The target was the transcriptional repressor NrdR from Cereibacter sphaeroides.

Target sequence: MRCPFCGNIDTQVKDSRPAEDHVSIRRRRFCPACGGRFTTYERVQLRDLVVIKSSGKREDFDRTKLERSIRIAMQKRPIEPERIDQMISGIVRRLESLGDTDIPSKVIGEIVMESLARIDTVAYVRFASVYKNFQAADDFDKFVSELRPSAPAEE

Starting minibinder sequence: MSRYRRRYYRRYARRLRRWARRQRDREIREGLEDFAEVFDDYAAGKFDDDDDLFGLFFGEEDIRRRLQ

Modelled complex:
Amino acid sequence: MRCPFCGNIDTQVKDSRPAEDHVSIRRRRFCPACGGRFTTYERVQLRDLVVIKSSGKREDFDRTKLERSIRIAMQKRPIEPERIDQMISGIVRRLESLGDTDIPSKVIGEIVMESLARIDTVAYVRFASVYKNFQAADDFDKFVSELRPSAPAEE
Amino acid sequence: MSRYRRRYYRRYARRLRRWARRQRDREIREGLEDFAEVFDDYAAGKFDDDDDLFGLFFGEEDIRRRLQ
């Protein structure tokens, strides 16, 4: 690896250990040309994940798009940012564990729906309104009514 | 942002408001009304094109079809 201080390519790994995040390898590196010391982190690159859209089009999986989509569904909801971050990380790990590089967008939507249902009913309904693309108001009303089946009247 | 996405967002916001008025649960109704405002903001160009819920699932041509 190239030294960030002097540009020497032949730097040496002196120590390798699992990082505290349990998904990276931390390496201590030494440059014999300038005496510089630096640390690098190696992690799995997920660039191989591909989303198959409903149209059949293939797009690279983009964690940032998933994060923004979830945060849009959470707008003005009283949920701690840390809890949202944990949910997103859990979804990404579930997608990684599927074993296929090609993931239908329906599978992503179902995993997100399951996660939102445990966290916030309003965010769940918002996300479902986009993901399920209801065509009739009655179908939407039925979906919402099934979330609260025991309360036939306001209280 | 594409012209089709802006038009879709406006139509979608109107639909969300109509469907929100049908909901008995106040929290769900108000949550859907607030959500409709997000799509109005997208239609007004207040956010980047690539950063919406529809971009995760749908391409531009799918969005155009949903505009009928």

All structures and binding effects were predicted by computation, and none was measured experimentally.

The first trial introduced W19F and L56V into the starting binder. Trp19, in helix 1, lay against the target's Phe134, Ala136, Ala137 and Phe140, while loop residue Leu56 touched target Leu66 and hydrogen-bonded through its backbone to target Lys53. Predicted affinity rose. Phe19 kept the same partners, and Val56 lost the backbone bond but nestled against target Phe61, Lys65 and Leu66. Binder Arg15 also gained hydrogen bonds, so either mutation could have helped. This design became the template, the running best on which further mutations were made.

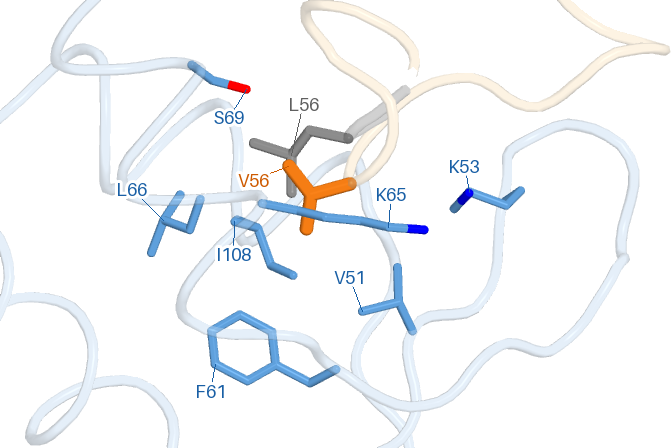
L56V is shown near target Phe61, Lys65 and Leu66, with the old side chain gray, the new one orange and target residues blue. Only one of the repeated predictions is pictured each time, with dashes for its possible hydrogen bonds; some don't hold up in repeat predictions, and the text doesn't count them.

Trial 2 combined E27T, L32Q and F35D in helix 2. Glu27 had formed a salt bridge with target Arg77, Leu32 had touched target Phe140, and Phe35 had rested on target Ile72, Arg126 and Val130. Predicted affinity fell sharply, and the binder could not be placed reliably. Polar replacements for two hydrophobic residues probably disfavored burial of this helix face, although the Glu27 mutation may also have mattered.

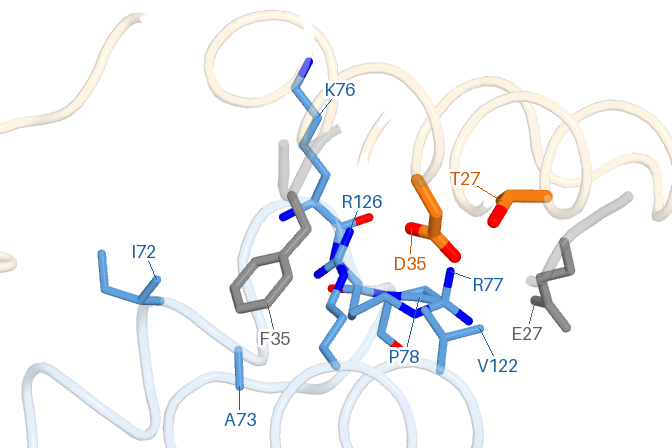
F35D and E27T are superimposed on the template's complex near target Ile72, Arg77, Val122 and Arg126.

Trial 3 paired G31A in helix 2 with R66K in helix 3. The Gly31 backbone had hydrogen-bonded to target Arg126, and Arg66 to the backbone of target Val130 and Tyr131. The variant was predicted to bind worse. Ala31 preserved its bond, but Lys66 only grazed target Asn133. Positive charge alone apparently could not replace arginine's branched array of hydrogen-bond donors.

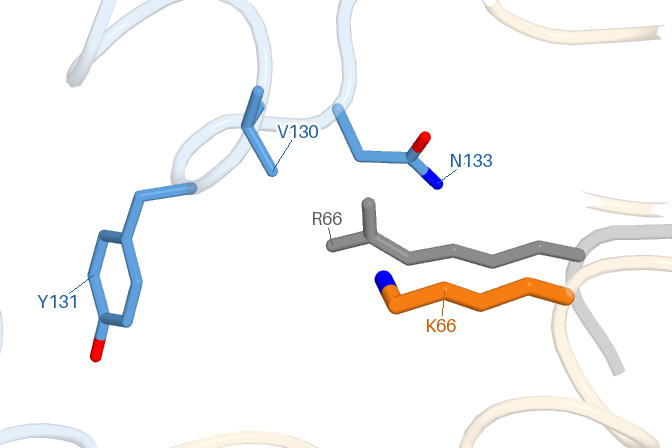
R66K is shown beside target Val130, Tyr131 and Asn133.

In trial 4, the mutations were R24K, D34Q and R65S. Loop residue Arg24 had no lasting partner, Asp34 in helix 2 formed a salt bridge with target Lys76, and Arg65 in helix 3 touched target Ser55. Predicted affinity was essentially unchanged, and the template was retained. Ser65 lost contact, while Gln34 stayed against target Lys76 and hydrogen-bonded to target Arg126, perhaps offsetting the missing salt bridge.

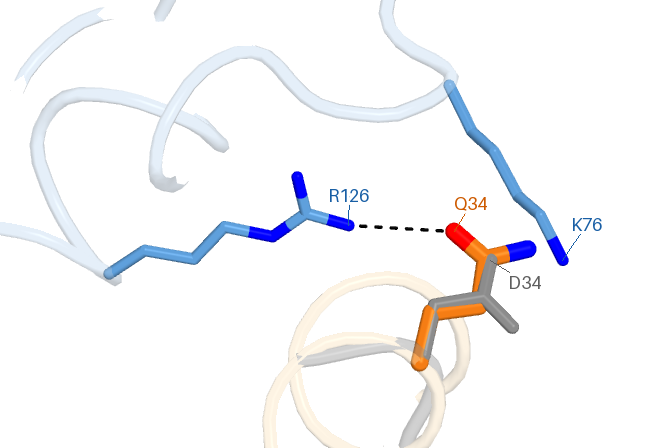
D34Q is shown with target Lys76 and Arg126.

Trial 5 tested R22A, D34V and D62Y. Arg22 in helix 1 had formed salt bridges with target Asp138 and Asp141, as Asp34 had with target Lys76. Asp62 in helix 3 had hydrogen-bonded to target Ser54 and Ser55. The combination was expected to reduce affinity greatly. Ala22 scarcely reached the target, Val34 offered only packing, and Tyr62 had no stable partner. Losing polar interactions on all three helices was the likely cost.

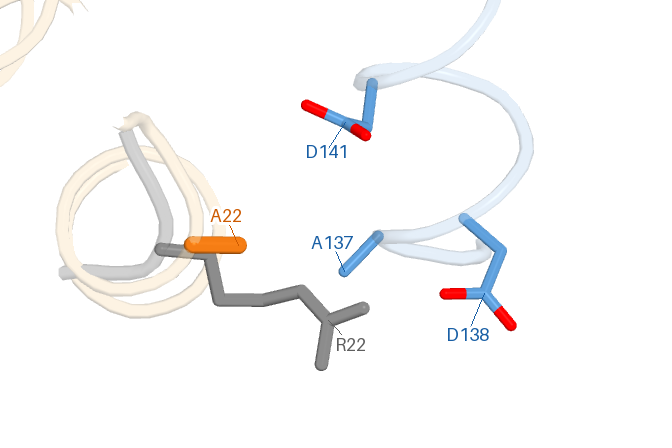
R22A is shown opposite target Ala137, Asp138 and Asp141.

Trial 6 brought together F19V and F54Y. Phe19 had covered the target patch between Phe134 and Phe140, and loop residue Phe54 had contacted target Ser69, Phe127 and Val130. The design ranked lower. Val19 reached only target Phe140, whereas Tyr54 kept its neighbors. Burial of the new hydroxyl or the loss of nearby hydrogen bonds, including that from binder Arg15 to target Gln135, may have contributed.

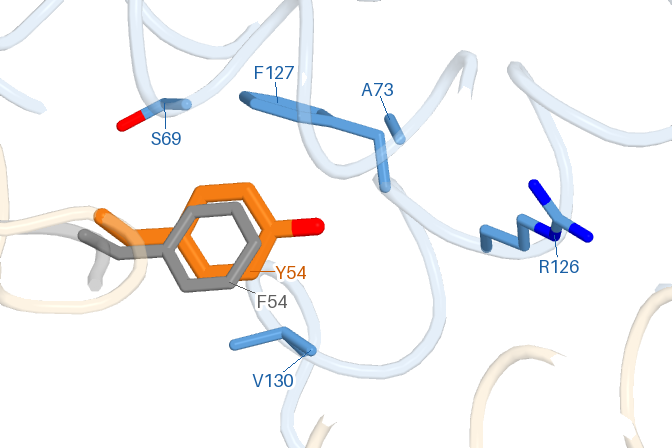
F54Y is shown among target Ser69, Phe127 and Val130.

Trial 7 comprised R22Y, G31Y and R65S. Arg22 had paired with target Asp138 and Asp141, Gly31 had bonded to target Arg126, and Arg65 had touched target Ser55. These mutations were predicted to impair binding severely. Tyr31 added contacts with target Arg77 and Val122, but Tyr22 and Ser65 disengaged. Since R65S had been tolerated in trial 4, the lost salt bridges or the bulk at position 31 seemed likelier causes.

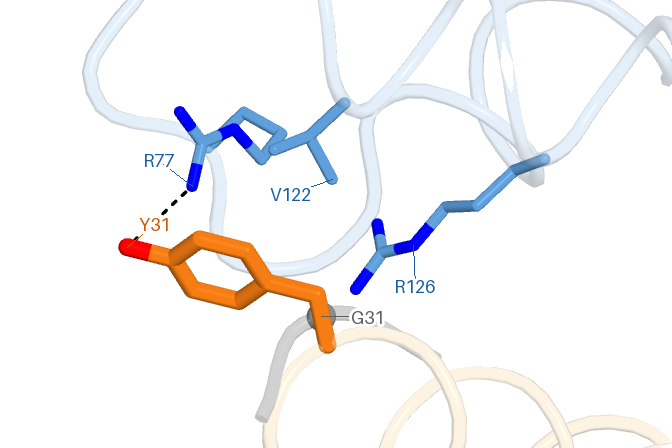
G31Y is shown near target Arg77, Val122 and Arg126.

Trial 8 placed L32Y and F39G in helix 2, where Leu32 had contacted target Phe140 and Phe39 had brushed target Val130. Predicted affinity fell steeply. Tyr32 gained hydrogen bonds to target Val125 and Ser129, but Gly39 lost contact, and binder Tyr12 lost its bonds to the target backbone. The larger ring may have displaced its neighbors, while the flexible glycine may have destabilized the helix.

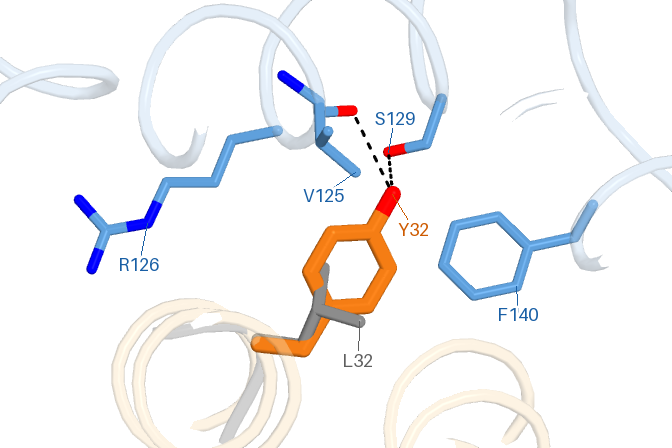
L32Y is shown with target Val125, Arg126, Ser129 and Phe140.

Trial 9 introduced F19I, F35Y and E61Y. Phe19 had occupied the patch around target Phe140, Phe35 had met target Ile72, Arg126 and Val130, and Glu61 in helix 3 had touched target Ser55. The variant ranked far lower. Ile19 retained only target Phe140, Tyr35 lost target Val130, and the Tyr61 backbone bonded to target Ser54. Binder Phe54 also parted from target Ser69 and Phe127, suggesting a broader loosening of the packing.

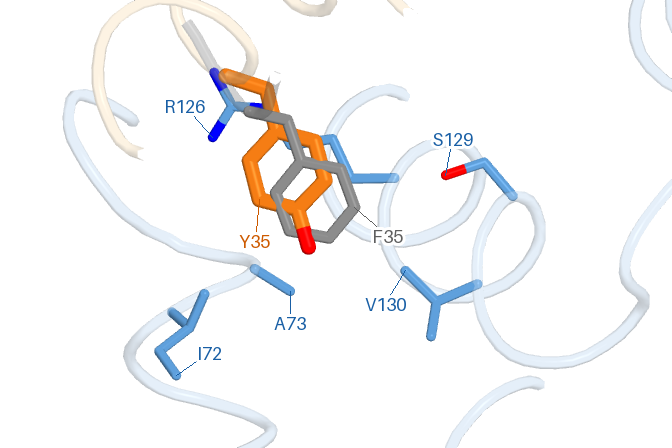
F35Y is shown beside target Ile72, Arg126 and Val130.

Trial 10 examined F19Q and D52Q. Phe19 had spanned target Phe134, Ala136, Ala137 and Phe140, while loop residue Asp52 had only skimmed target Arg68. The design was predicted to bind about equally well and was not carried forward. Gln19 touched just target Phe140, and Gln52 had no persistent partner. New packing of binder Tyr42 and Phe54 against target Ile72 may have compensated, but a ring at position 19 appeared dispensable.

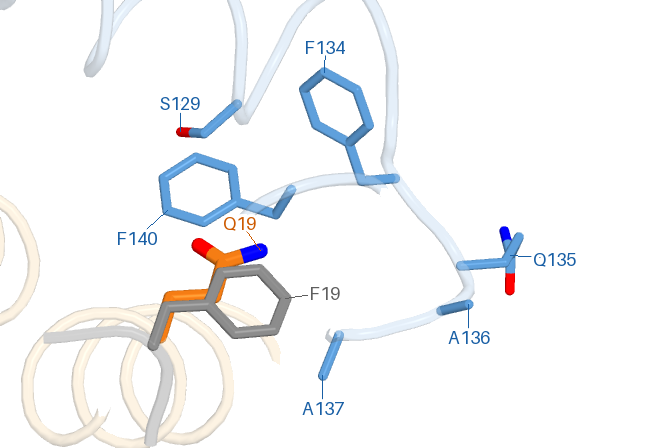
F19Q is shown near target Phe134, Ala137 and Phe140.

In trial 11, L32R, G59S and D62W were made together. Leu32 had leaned on target Phe140, loop residue Gly59 had grazed target Lys53, and Asp62 had bonded to target Ser54 and Ser55. Predicted affinity fell greatly, and no dependable binding arrangement emerged. A charge at a hydrophobic site and a bulky ring at a polar one were both plausible causes.

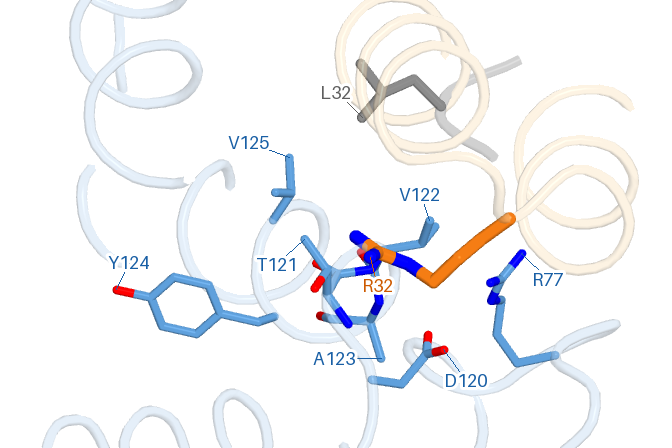
L32R is overlaid on the template's complex near target Arg77, Val122 and Val125.

Trial 12 combined F19M, F39L and R66W. Phe19 had covered target Phe134 and Phe140, Phe39 had lightly touched target Val130, and Arg66 had bonded to the backbone of target Val130 and Tyr131. The set was expected to reduce affinity. Met19 kept only target Phe140, Leu39 disengaged, and Trp66 lay against target Asn133 without the backbone bonds. Because similarly reduced packing at position 19 had been tolerated in trial 10, the lost hydrogen bonds seemed the better explanation.

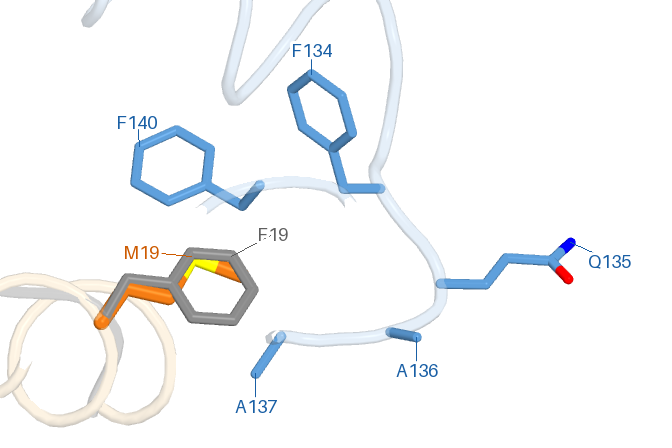
F19M is shown facing target Phe134, Ala136, Ala137 and Phe140.

Trial 13 tested L16N, F35Y and L53M. Leu16 in helix 1 had scarcely reached target Ser129, Phe35 had contacted target Ile72, Arg126 and Val130, and loop residue Leu53 had engaged target Ser69 and Ile72. The mutations were predicted to improve binding, and all three entered the template. Asn16 hydrogen-bonded to target Ser129, Met53 preserved the leucine's contacts, and Tyr35 again lost target Val130. Binder Tyr12 switched its hydrogen bonding to target Asn133, and binder Arg18 bonded to the backbone of target Gln135. This reorganized polar network may have supplied the gain. F35Y had also appeared in a much poorer design, so its own effect remained uncertain.

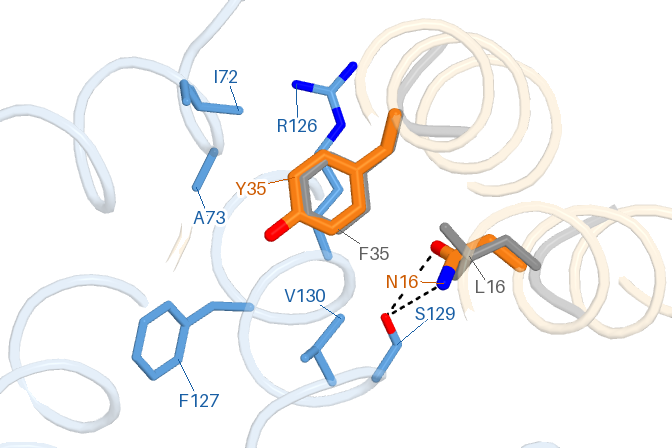
F35Y and L16N are shown with target Ile72, Arg126, Ser129 and Val130.

Trial 14 applied N16Y, L32D and F57V to the new template. Asn16 had bonded to target Ser129, Leu32 had sat against target Val125, Arg126 and Phe140, and loop residue Phe57 had lodged among target Ile108, Gly109, Phe127 and Tyr131. The variant was predicted to bind far worse, and its position on the target was unresolved. Burying a carboxylate, underfilling the aromatic site and removing the asparagine could each have contributed.

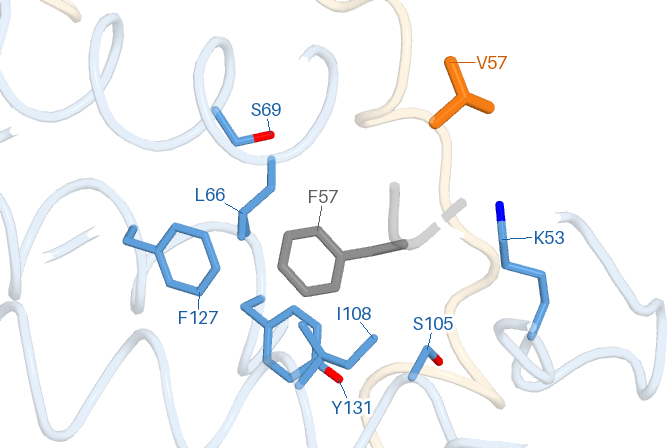
F57V is superimposed on the template's complex near target Ile108, Phe127 and Tyr131.

Trial 15 paired F54K with R66Y. Phe54 had rested on target Phe127 and Val130, and Arg66 had bonded to the backbone of target Val130 and Tyr131. The design ranked much lower. The binder shifted, leaving Lys54 in marginal contact with target Asp62 and Lys65, and Tyr66 without a stable partner. Removing a hydrophobic anchor together with a polar one probably allowed the movement.

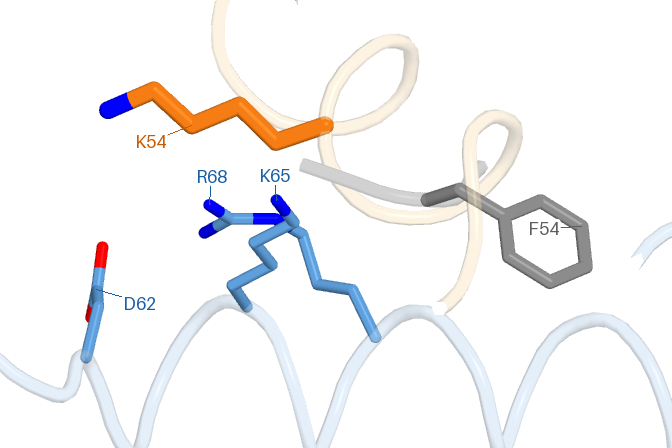
F54K is shown near target Asp62, Lys65 and Arg68, with the template overlaid on the variant's placement.

Trial 16 consisted of D51E, G59S and R66E. Loop residue Asp51 had held target Arg68 through a salt bridge and a backbone hydrogen bond, Gly59 had skimmed target Lys53 and Glu59, and Arg66 had bonded to target Val130 and Tyr131. Predicted affinity fell. Glu51 merely touched target Arg68, Ser59 met target Lys53, and Glu66 bonded to target Asn133 instead. A carboxylate cannot donate hydrogen bonds to backbone carbonyls, which, with the lost salt bridge, offered a likely explanation.

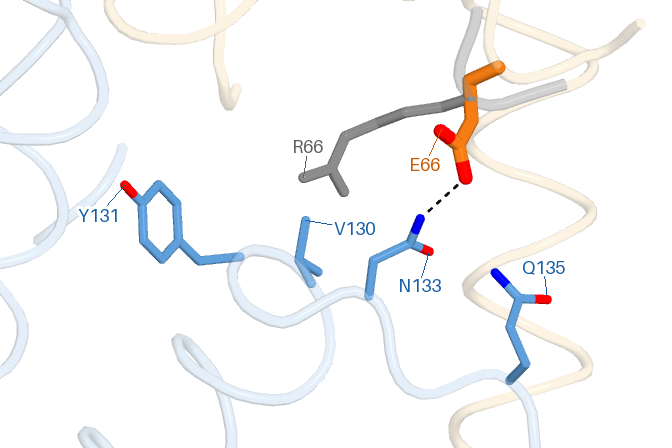
R66E is shown beside target Val130, Tyr131 and Asn133.

Trial 17 introduced R15Y, F19Y and Q23V. Arg15 in helix 1 had hydrogen-bonded to target Asn133 and Phe134, and Phe19 had contacted target Phe134, Ala137 and Phe140. Loop residue Gln23 had touched target Phe140 and Val144 and bonded to target Asp141. Predicted affinity held about steady, and the template stayed. Tyr15 disengaged, Tyr19 lay against target Ser129 and Phe140, and Val23 kept target Phe140. The contacts did not explain why the lost bonds cost so little.

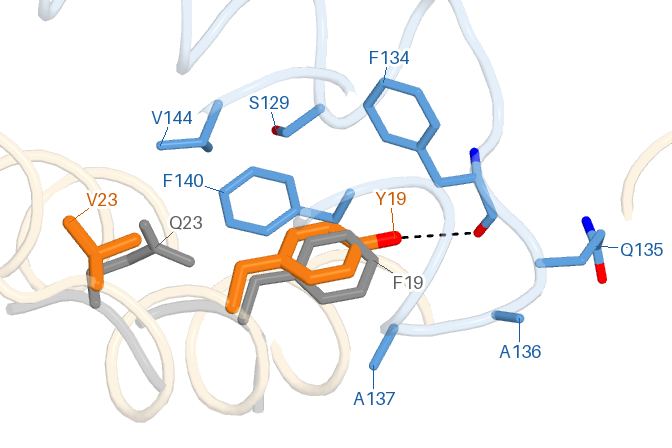
F19Y and Q23V are shown with target Ser129, Phe134, Phe140 and Val144.

The best design overall came from trial 13. It carried L16N, W19F, F35Y, L53M and L56V, ranked far higher than the starting binder, and had a confidently predicted interface.

Final sequence: MSRYRRRYYRRYARRNRRFARRQRDREIREGLEDYAEVFDDYAAGKFDDDDDMFGVFFGEEDIRRRLQ

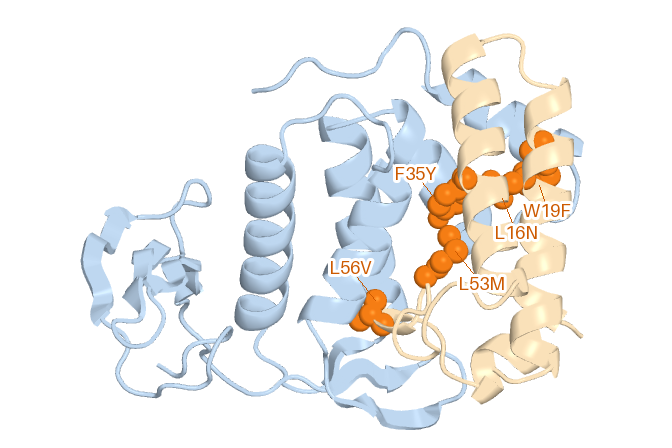
The final complex is shown with the target pale blue, the binder pale orange and side chains differing from the start as orange spheres.

Because mutations always came in groups, the preferences of individual positions remained inferences. The predictions favored a hydrophobic center, with binder Leu32 against target Val125 and Phe140, an aromatic residue at binder position 35 against target Ile72 and Arg126, and binder Phe54 and Phe57 around target Phe127. The best design also placed Met53 and a compact Val56 in the binder's loop.

Around this center, the predictions favored well-matched polar groups on the binder: Arg22 for target Asp138 and Asp141, Asp51 for target Arg68, Asp62 for target Ser54 and Ser55, Asn16 for target Ser129, and Arg66 for the backbone of target Val130 and Tyr131. Binder positions 15, 19, 23, 24, 34, 52 and 65 tolerated some variation. The changes to avoid, on these predictions, were polar, charged or bulkier residues at binder position 32, charges at 35 or 54, enlargement of Gly31, and replacement of Arg22, Asp62 or Arg66.